Q: The target is a 4-fold beta flower domain-containing protein from unclassified Anaerolineae.

Target sequence: MEMTFYDHSVRPVAYSDDGIHIHRFSGHAIGHIHEESIYDYSGKHLGWFADGWVRDHSGRCVMFTDEAKGGPLKPWKGKQPTKIVKQNPPAKGVKKAKPKERKVLNAWAGLTGVQFFEWYCSL

Starting minibinder: NPGEERAQAAALRRELLRRIKAAIRRLERKIKAAGGATEDQRRMLVSLKYMYNIISKQPFALHYLEDYRDGVNLLEEAIQ

In silico complex, binder last:
């Protein structure tokens, strides 16, 4: 299963070739998908992935895929860059606590997709 | 130098807001002249207006503004 994650800045942010690991186009592994959740490799819960939308913990949209249904009006999609050879992903850390309830809002979070990964990882 | 980076970020933010407004005006003129918008043009307007709103509400670190600059570059090229 292959998907590309776009945000409101019209750049493609990241992609997944296997529906599990998320890579930047530089090849760097930055997170992973488990069910309707996105985690970093330390096991920190970053947000949700459902109906083709990535949402933060407030329920606001950060990124979308071609399969996105519902949500805010989809922005224009910039041209994908060439994928550089993927890094082998690190071992997945033990998953940490996630919110008990997934919130769903049809509004943008005001973060870029890069900020979504870097903001939570920089803590 | 953090003070230099803050000055660069403020300058880039002002530049991007100006360029986004100009791109919106140019695209709206094209849509009016054509008697309607294509789906791509509608999505371009959505993108430009949303980026304008987000960038105008708060300051950003320089490297995040550089991501927006890349997006604005792509949109300006596509609107041509």
């Amino acid at each position: 299963m292959e998907m590309t994650f776009y945000d409101h800045s019209v750049r493609p942010v990241a992609y997944s070739d296997d529906g599990i690991h998320i890579h930047r186009f530089s090849g760097h592994a930055i997170g992973h998908i488990h069910e309707e959740s996105i985690y970093d490799y330390s096991g920190k819960h970053l947000g949700w992935f459902a109906d083709g939308w990535v949402r933060d913990h407030s329920g606001r949209c950060v990124m979308f895929t071609d399969e996105a249904k519902g949500g805010p009006l989809k922005p224009w999609k910039g041209k994908q860059p060439t994928k550089i050879v993927k890094q082998n992903p690190p071992a997945k850390g033990v998953k940490k606590a996630k919110p008990k309830e997934r919130k769903v809002l049809n509004a943008w979070a005001g973060l870029t997709g890069v900020q979504f990964f870097e903001w939570y990882c920089s803590l | 130098n953090p003070g230099e980076e803050r000055a660069q970020a403020a300058a880039l933010r002002r530049e991007l807001l100006r360029r986004i407004k100009a791109a919106i005006r140019r695209l709206e003129r094209k849509i009016k002249a054509a008697g309607g918008a294509t789906e791509d043009q509608r999505r371009m307007l959505v993108s430009l207006k949303y980026m304008y709103n987000i960038i105008s509400k708060q300051p950003f670190a320089l490297h995040y503004l550089e991501d927006y600059r890349d997006g604005v570059n792509l949109l300006e090229e596509a609107i041509q």

A: Every structure and binding outcome here is a prediction from modelled complexes, not a measurement.

Q: The first round makes the binder substitutions R14->K and H63->K. Is it correct to say that this variant outperforms the starting design?

A: Correct, it is predicted to bind better, and both are carried forward. Position 14, in helix 1, has no lasting target contact either way. In helix 3, H63 only grazes the target's E118, whereas the longer, positively charged lysine forms a salt bridge with it. That is the likelier source of the gain, though the binder's Y50 also picks up contacts with target L73 and P75.

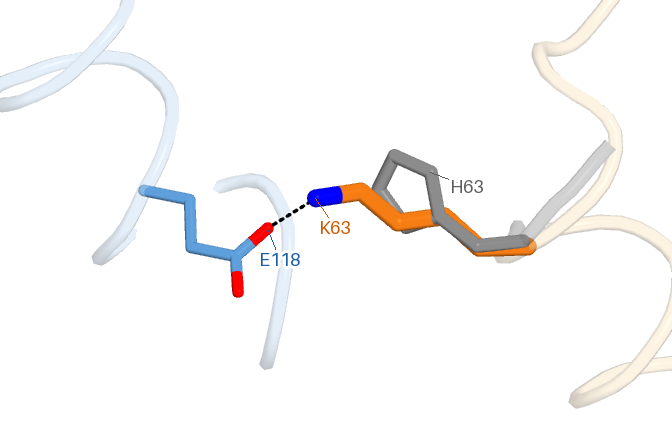
Binder H63->K beside target E118, with the old side chain gray, the new one orange and target residues blue. Only one of the repeated predictions is pictured each time, with dashes for its possible hydrogen bonds; the description keeps to bonds found in a majority of the models.

Q: How would you characterise the impact of R43->Q with D70->E on the bound state?

A: It is stabilised in the prediction, and both stay. R43, in helix 2, puts a positive charge near the target's positive K74. Neutral glutamine removes that likely repulsion while still lying against target P75 and W76. In helix 3, E70 keeps the aspartate's salt bridge to target R11. Either change could contribute.

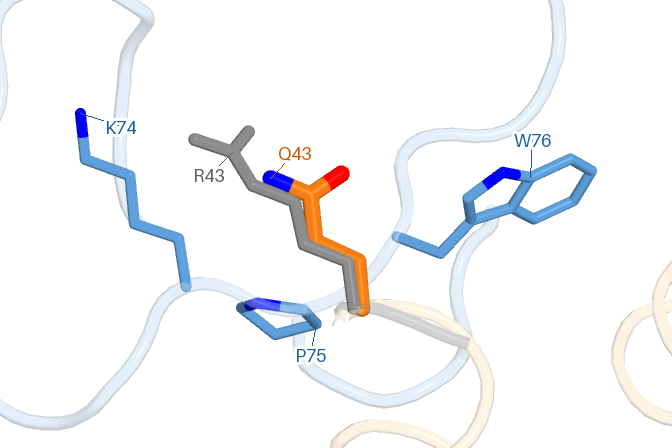
Binder R43->Q with target K74, P75 and W76.

Q: Do M44->G and Y64->R give better affinity than the best design so far?

A: No, predicted affinity is far poorer, and the binder cannot be placed reliably. M44 in helix 2 rests on target W76, while Y64 in helix 3 lies against target Q115 and hydrogen-bonds to E118. Glycine removes a side chain and tends to loosen helices, and arginine gives up the aromatic ring, so both are suspects.

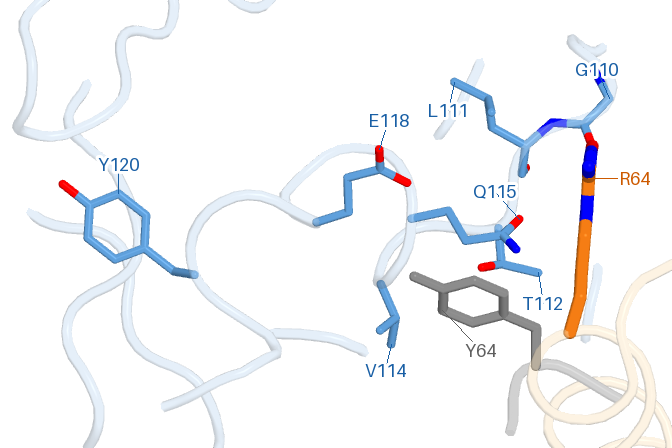
Binder Y64->R near target Q115, E118 and their neighbours.

Q: Is binding preserved with Y50->L, M51->Y and D67->Y?

A: No, predicted binding is greatly reduced. In helix 2, L50 still meets target H8 and W108 but loses the tyrosine's contact with P75 and hydrogen bond to the L73 backbone. Y51 touches target H8 and S9, as methionine does. In helix 3, Y67 trades the salt bridge with target R11 for hydrogen bonds to D7 and S9. The new contacts apparently do not repay the losses.

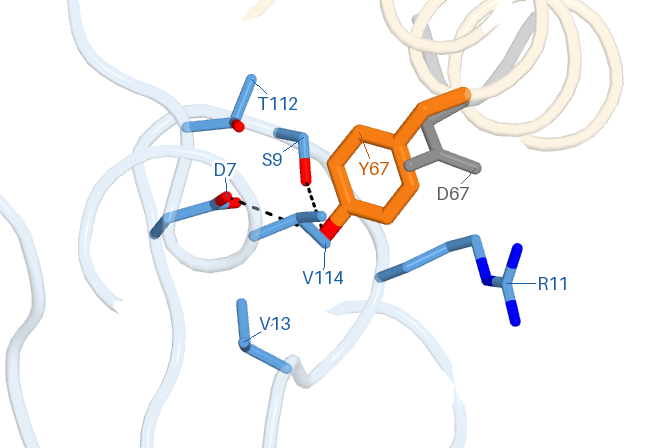
Binder D67->Y among target D7, S9, R11, V13, T112 and V114.

Q: Does the F60->E, L75->F variant outperform the best design so far?

A: No, it is predicted to underperform badly, with no dependable bound arrangement. F60, in the loop between helices 2 and 3, lies against target Q115, and L75 in helix 3 sits against target V10 and W76. A charge replacing the loop's ring, or extra bulk at 75, could be responsible.

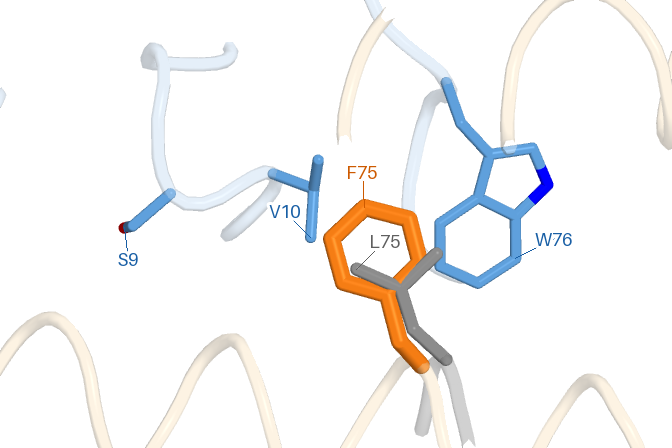
Binder L75->F with target S9, V10 and W76.

Q: What do Q43->L, E70->Y and L75->W do to the bound state?

A: It is strongly destabilised in the model, which finds no convincing placement. Tyrosine cannot make E70's salt bridge to target R11, leucine removes the polar group near target P75, and tryptophan may overfill the leucine's space by target V10 and W76. Their effects cannot be separated.

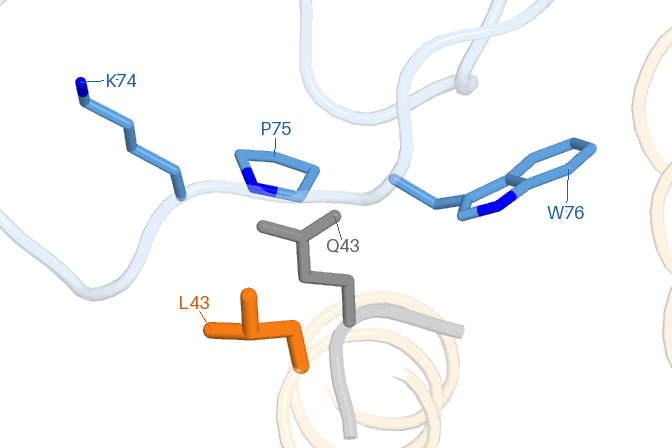
Binder Q43->L with target K74, P75 and W76, the variant overlaid on the earlier design's pose.

Q: Do I54->T and F60->Y improve affinity?

A: No, computed affinity is much poorer. I54 in helix 2 fits against target H8 and G110, but the smaller, polar threonine only brushes H8. Y60 leaves target Q115 and hydrogen-bonds to the G110 backbone, while the binder's Q58 loses its own bond there. Thinner packing plus a merely exchanged hydrogen bond may explain the drop.

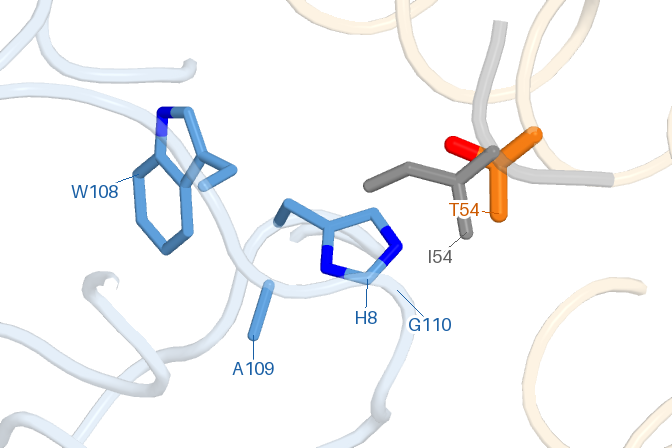
Binder I54->T with target H8, W108, A109 and G110.

Q: Is binding preserved with Q43->R, M51->L and E70->D?

A: No, it falls sharply in the prediction. R43 hydrogen-bonds to the backbone of target K74 but leaves P75, and D70 keeps the bridge to target R11. Branched L51 hardly reaches target H8 and S9, where methionine fits closely, and the binder's Y50 loses its hold on target L73 and P75. Undoing the second round while thinning the contact at 51 probably adds up.

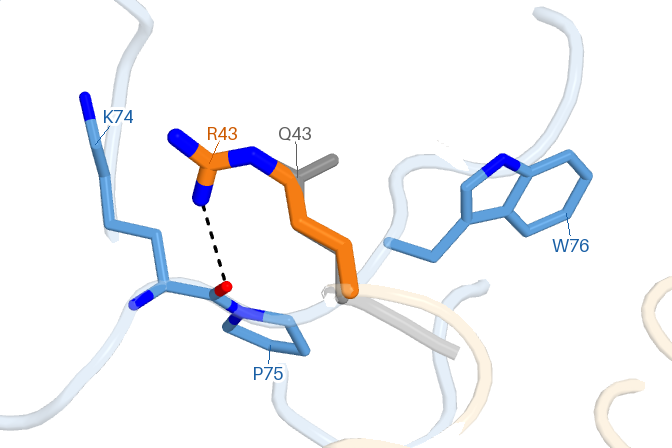
Binder Q43->R with target K74, P75 and W76.

Q: Does the K63->R, E70->D variant outperform the best design so far?

A: No, it is predicted to underperform. Arginine keeps the salt bridge to target E118, but the shorter D70 scarcely reaches target R11. That lost bridge is a plausible cause, although aspartate does form it in other variants.

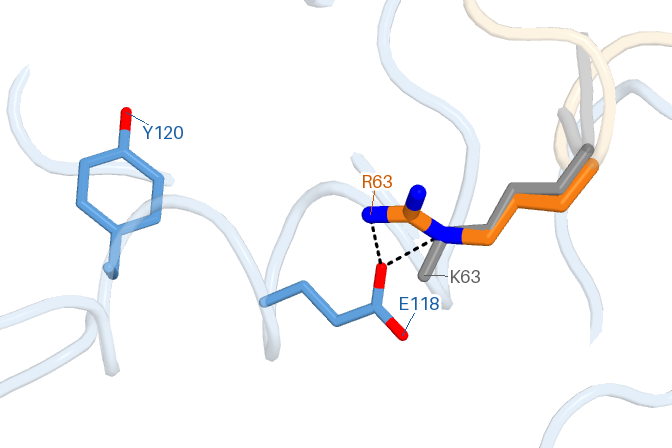
Binder K63->R with target E118 and Y120.

Q: How do V46->M, G71->V and A78->L affect the bound state?

A: It is predicted to be severely destabilised, leaving the binder's position uncertain. V46 in helix 2 touches target L73. In helix 3, G71 skims target S9, V10 and R11, and A78 rests on W76. Each substitution enlarges a small residue facing the target, which suggests crowding.

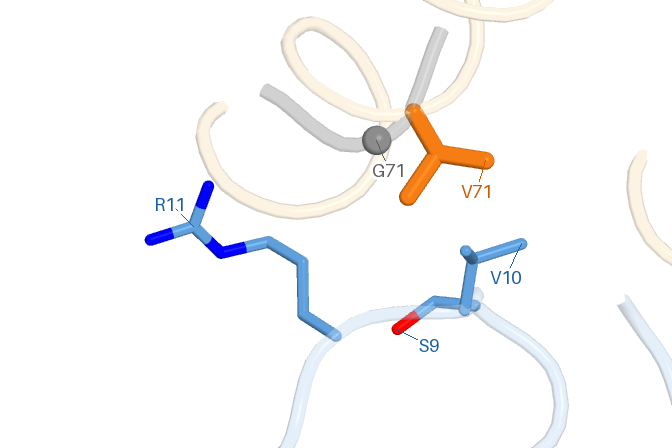
Binder G71->V with target S9, V10 and R11.

Q: Do F60->M and E70->G give better affinity?

A: No, expected affinity is poorer. Flexible methionine makes no lasting contact where the ring lies against target Q115, and glycine gives up the salt bridge to target R11. The binder's Y50 and I54 also shed contacts, so the loosening seems to spread.

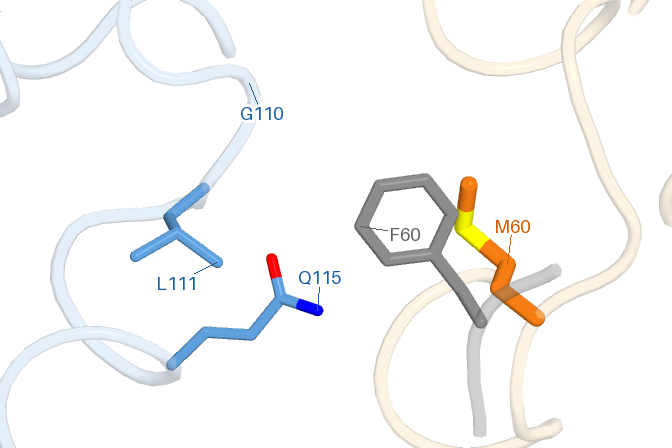
Binder F60->M with target G110, L111 and Q115.

Q: Is binding preserved with D40->E and Y50->F?

A: No, modelled binding is reduced. E40, in helix 2, adds a hydrogen bond to target W76. F50 still meets target H8 and W108, but without a hydroxyl it cannot bond to the L73 backbone, and it leaves P75. Leucine loses the same contacts, which suggests that tyrosine's hydroxyl matters, though neither substitution comes alone.

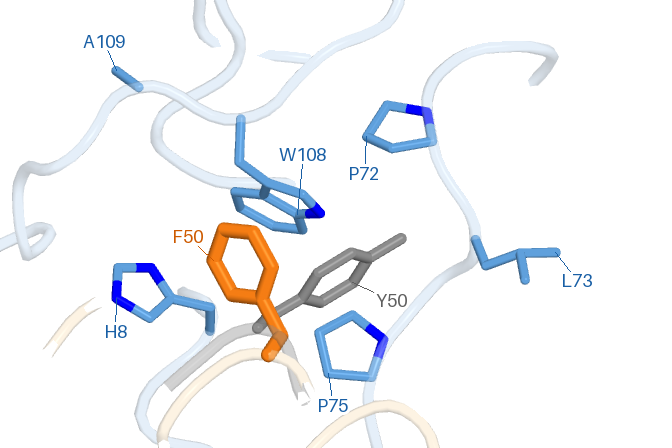
Binder Y50->F with target H8, P72, L73, P75, W108 and A109.

Q: Does the Q43->N, A78->P variant outperform the best design so far?

A: No, it underperforms in the prediction. The shorter asparagine still touches target W76 but loses P75 and the backbone hydrogen bond to W76. P78 keeps alanine's contact with target W76, though proline may distort the end of helix 3.

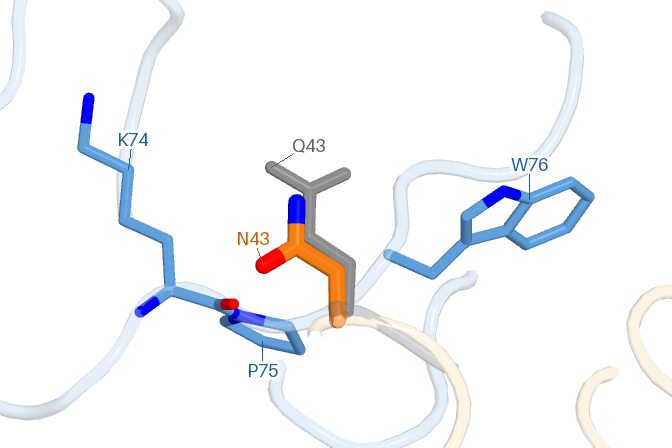
Binder Q43->N with target K74, P75 and W76.

Q: What is the impact of F60->E, D67->H and E70->D on the bound state?

A: The computed complex is greatly destabilised. E60 loses the ring's contact with target Q115. H67 hydrogen-bonds to target D7, S9 and R11 but gives up the salt bridge, while D70 keeps its own. As with tyrosine at 67, added hydrogen bonds do not rescue the variant, though the change at 60 may share the blame.

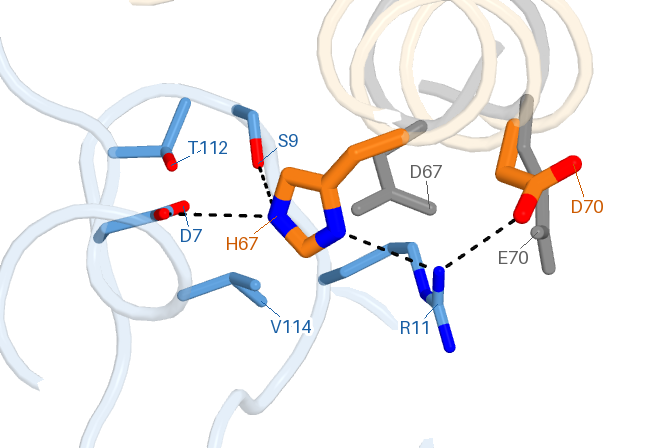
Binder D67->H and E70->D among target D7, S9, R11, T112 and V114.

Q: Do Q43->I, M44->Q and F60->H improve affinity?

A: No, predicted affinity is poorer. I43 stays against target P75 and W76 but loses the backbone hydrogen bond. Q44 still touches W76, with a more polar side chain that probably suits the indole less well. H60 makes no lasting target contact, so a smaller, polar ring seems a poor stand-in for phenylalanine.

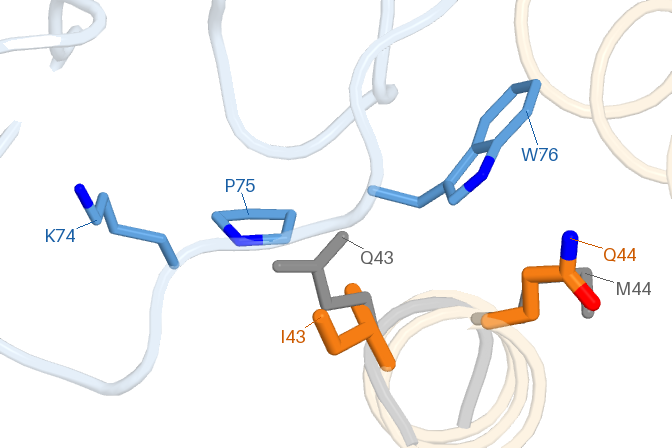
Binder Q43->I and M44->Q with target K74, P75 and W76.

Q: Is binding preserved with R6->A, M44->F and Q58->N?

A: Preserved and improved, according to the prediction, so all three are carried forward. Position 6, in helix 1, has no lasting target contact. F44 sets an aromatic ring against target W76 in place of methionine. In the loop, N58 still touches target G110 but drops the hydrogen bond, and the binder's F60 now also reaches G110 and L111. Better packing may outweigh both that loss and Q43's lost P75 contact and W76 backbone bond, but no single substitution can be credited.

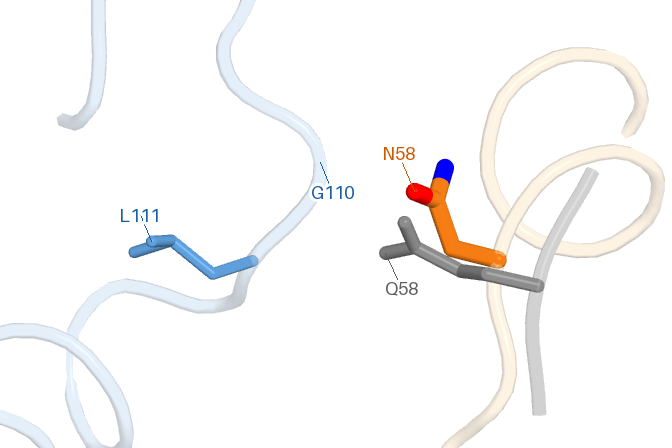
Binder Q58->N with target G110 and L111.

Q: Does the M51->H, F60->N variant outperform the best design so far?

A: No, it is predicted to do far worse, and no trustworthy complex emerges. M51 lies against target H8 and S9, and F60 now covers target G110, L111 and Q115. Making both more polar probably strips away useful packing.

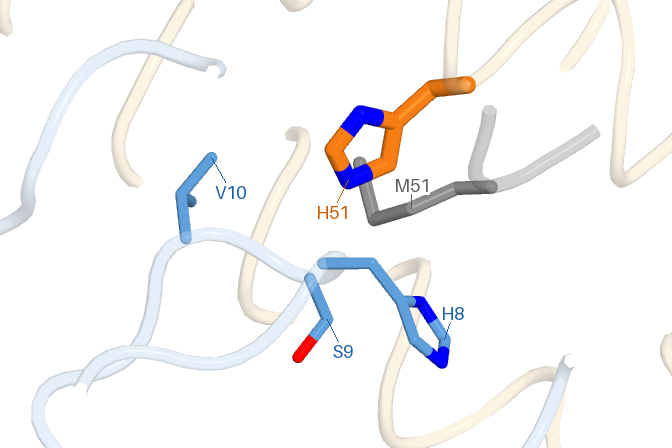
Binder M51->H with target H8, S9 and V10.

Q: How would you characterise the bound state with F44->V, D67->Q and G71->H?

A: It is heavily destabilised in the model, with no reliable placement. Valine offers target W76 less surface, glutamine lacks the charge to pair with target R11, and histidine adds bulk where glycine passes close to target S9 and V10. Any of these could hurt.

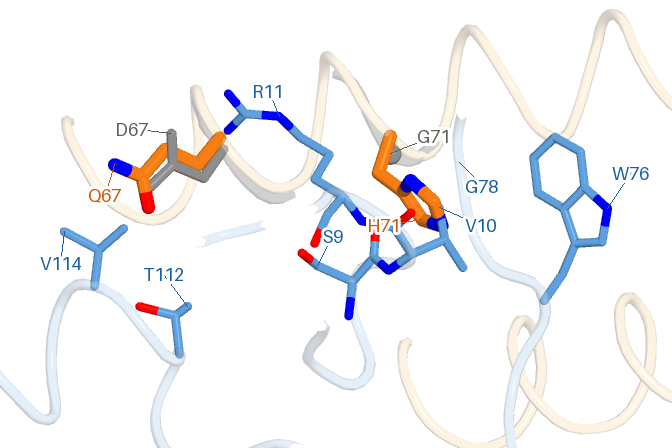
Binder G71->H and D67->Q near target S9, V10, R11 and surrounding residues, the variant overlaid on the earlier design's pose.

Q: Do Y64->F, Y68->F and L75->R give better affinity?

A: No, expected affinity is far poorer, and the bound arrangement is unresolved. The phenylalanines remove the helix 3 hydroxyls that bond Y64 to target E118 and Y68 to target H8. Arginine brings a charge to the nonpolar spot by target V10 and W76. Which matters most is unknown.

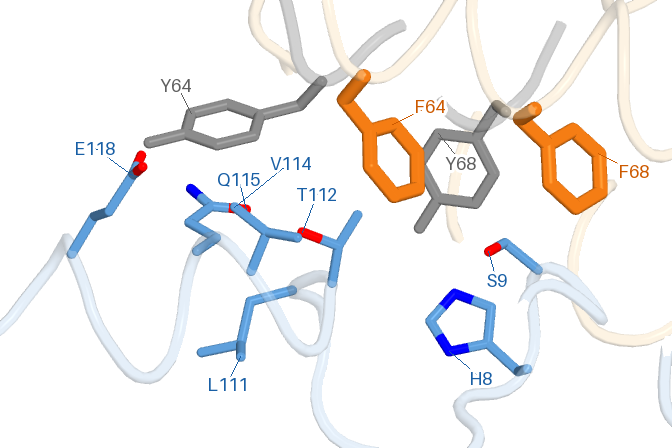
Binder Y64->F and Y68->F near target H8, E118 and surrounding residues, the variant overlaid on the earlier design's pose.

Q: Which design is best overall?

A: The one carrying R6->A, R14->K, R43->Q, M44->F, Q58->N, H63->K and D70->E. It is predicted to bind far better than the start, with a confidently modelled interface.

Its sequence: NPGEEAAQAAALRKELLRRIKAAIRRLERKIKAAGGATEDQRQFLVSLKYMYNIISKNPFALKYLEDYREGVNLLEEAIQ

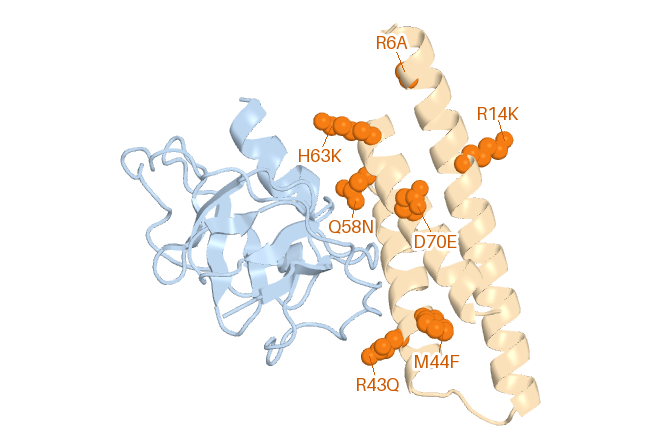
The final complex, with the target pale blue, the binder pale orange and side chains that differ from the start as orange spheres.

Q: What does this target want from a binder?

A: The predictions favor nonpolar cover for target W76 from binder F44, L75 and A78, with neutral Q43 alongside and S47 bonding to the W76 backbone. Around target H8, they favor M51, I54 and tyrosines at 50 and 68, whose hydroxyls bond to the target's L73 backbone and H8 respectively. In the binder's loop, phenylalanine at 60 suits target G110, L111 and Q115. Charges do best when complementary: acidic 67 and 70 face target R11, while lysine at 63, helped by Y64, engages target E118.

The predictions disfavor added bulk at binder 46, 71, 75 and 78, smaller or more polar residues at 44, 51, 54 and 60, a positive charge at 43 beside target K74, and loss of the tyrosine hydroxyls or salt bridges. Because the substitutions come in groups, these preferences are inferences from recurring patterns.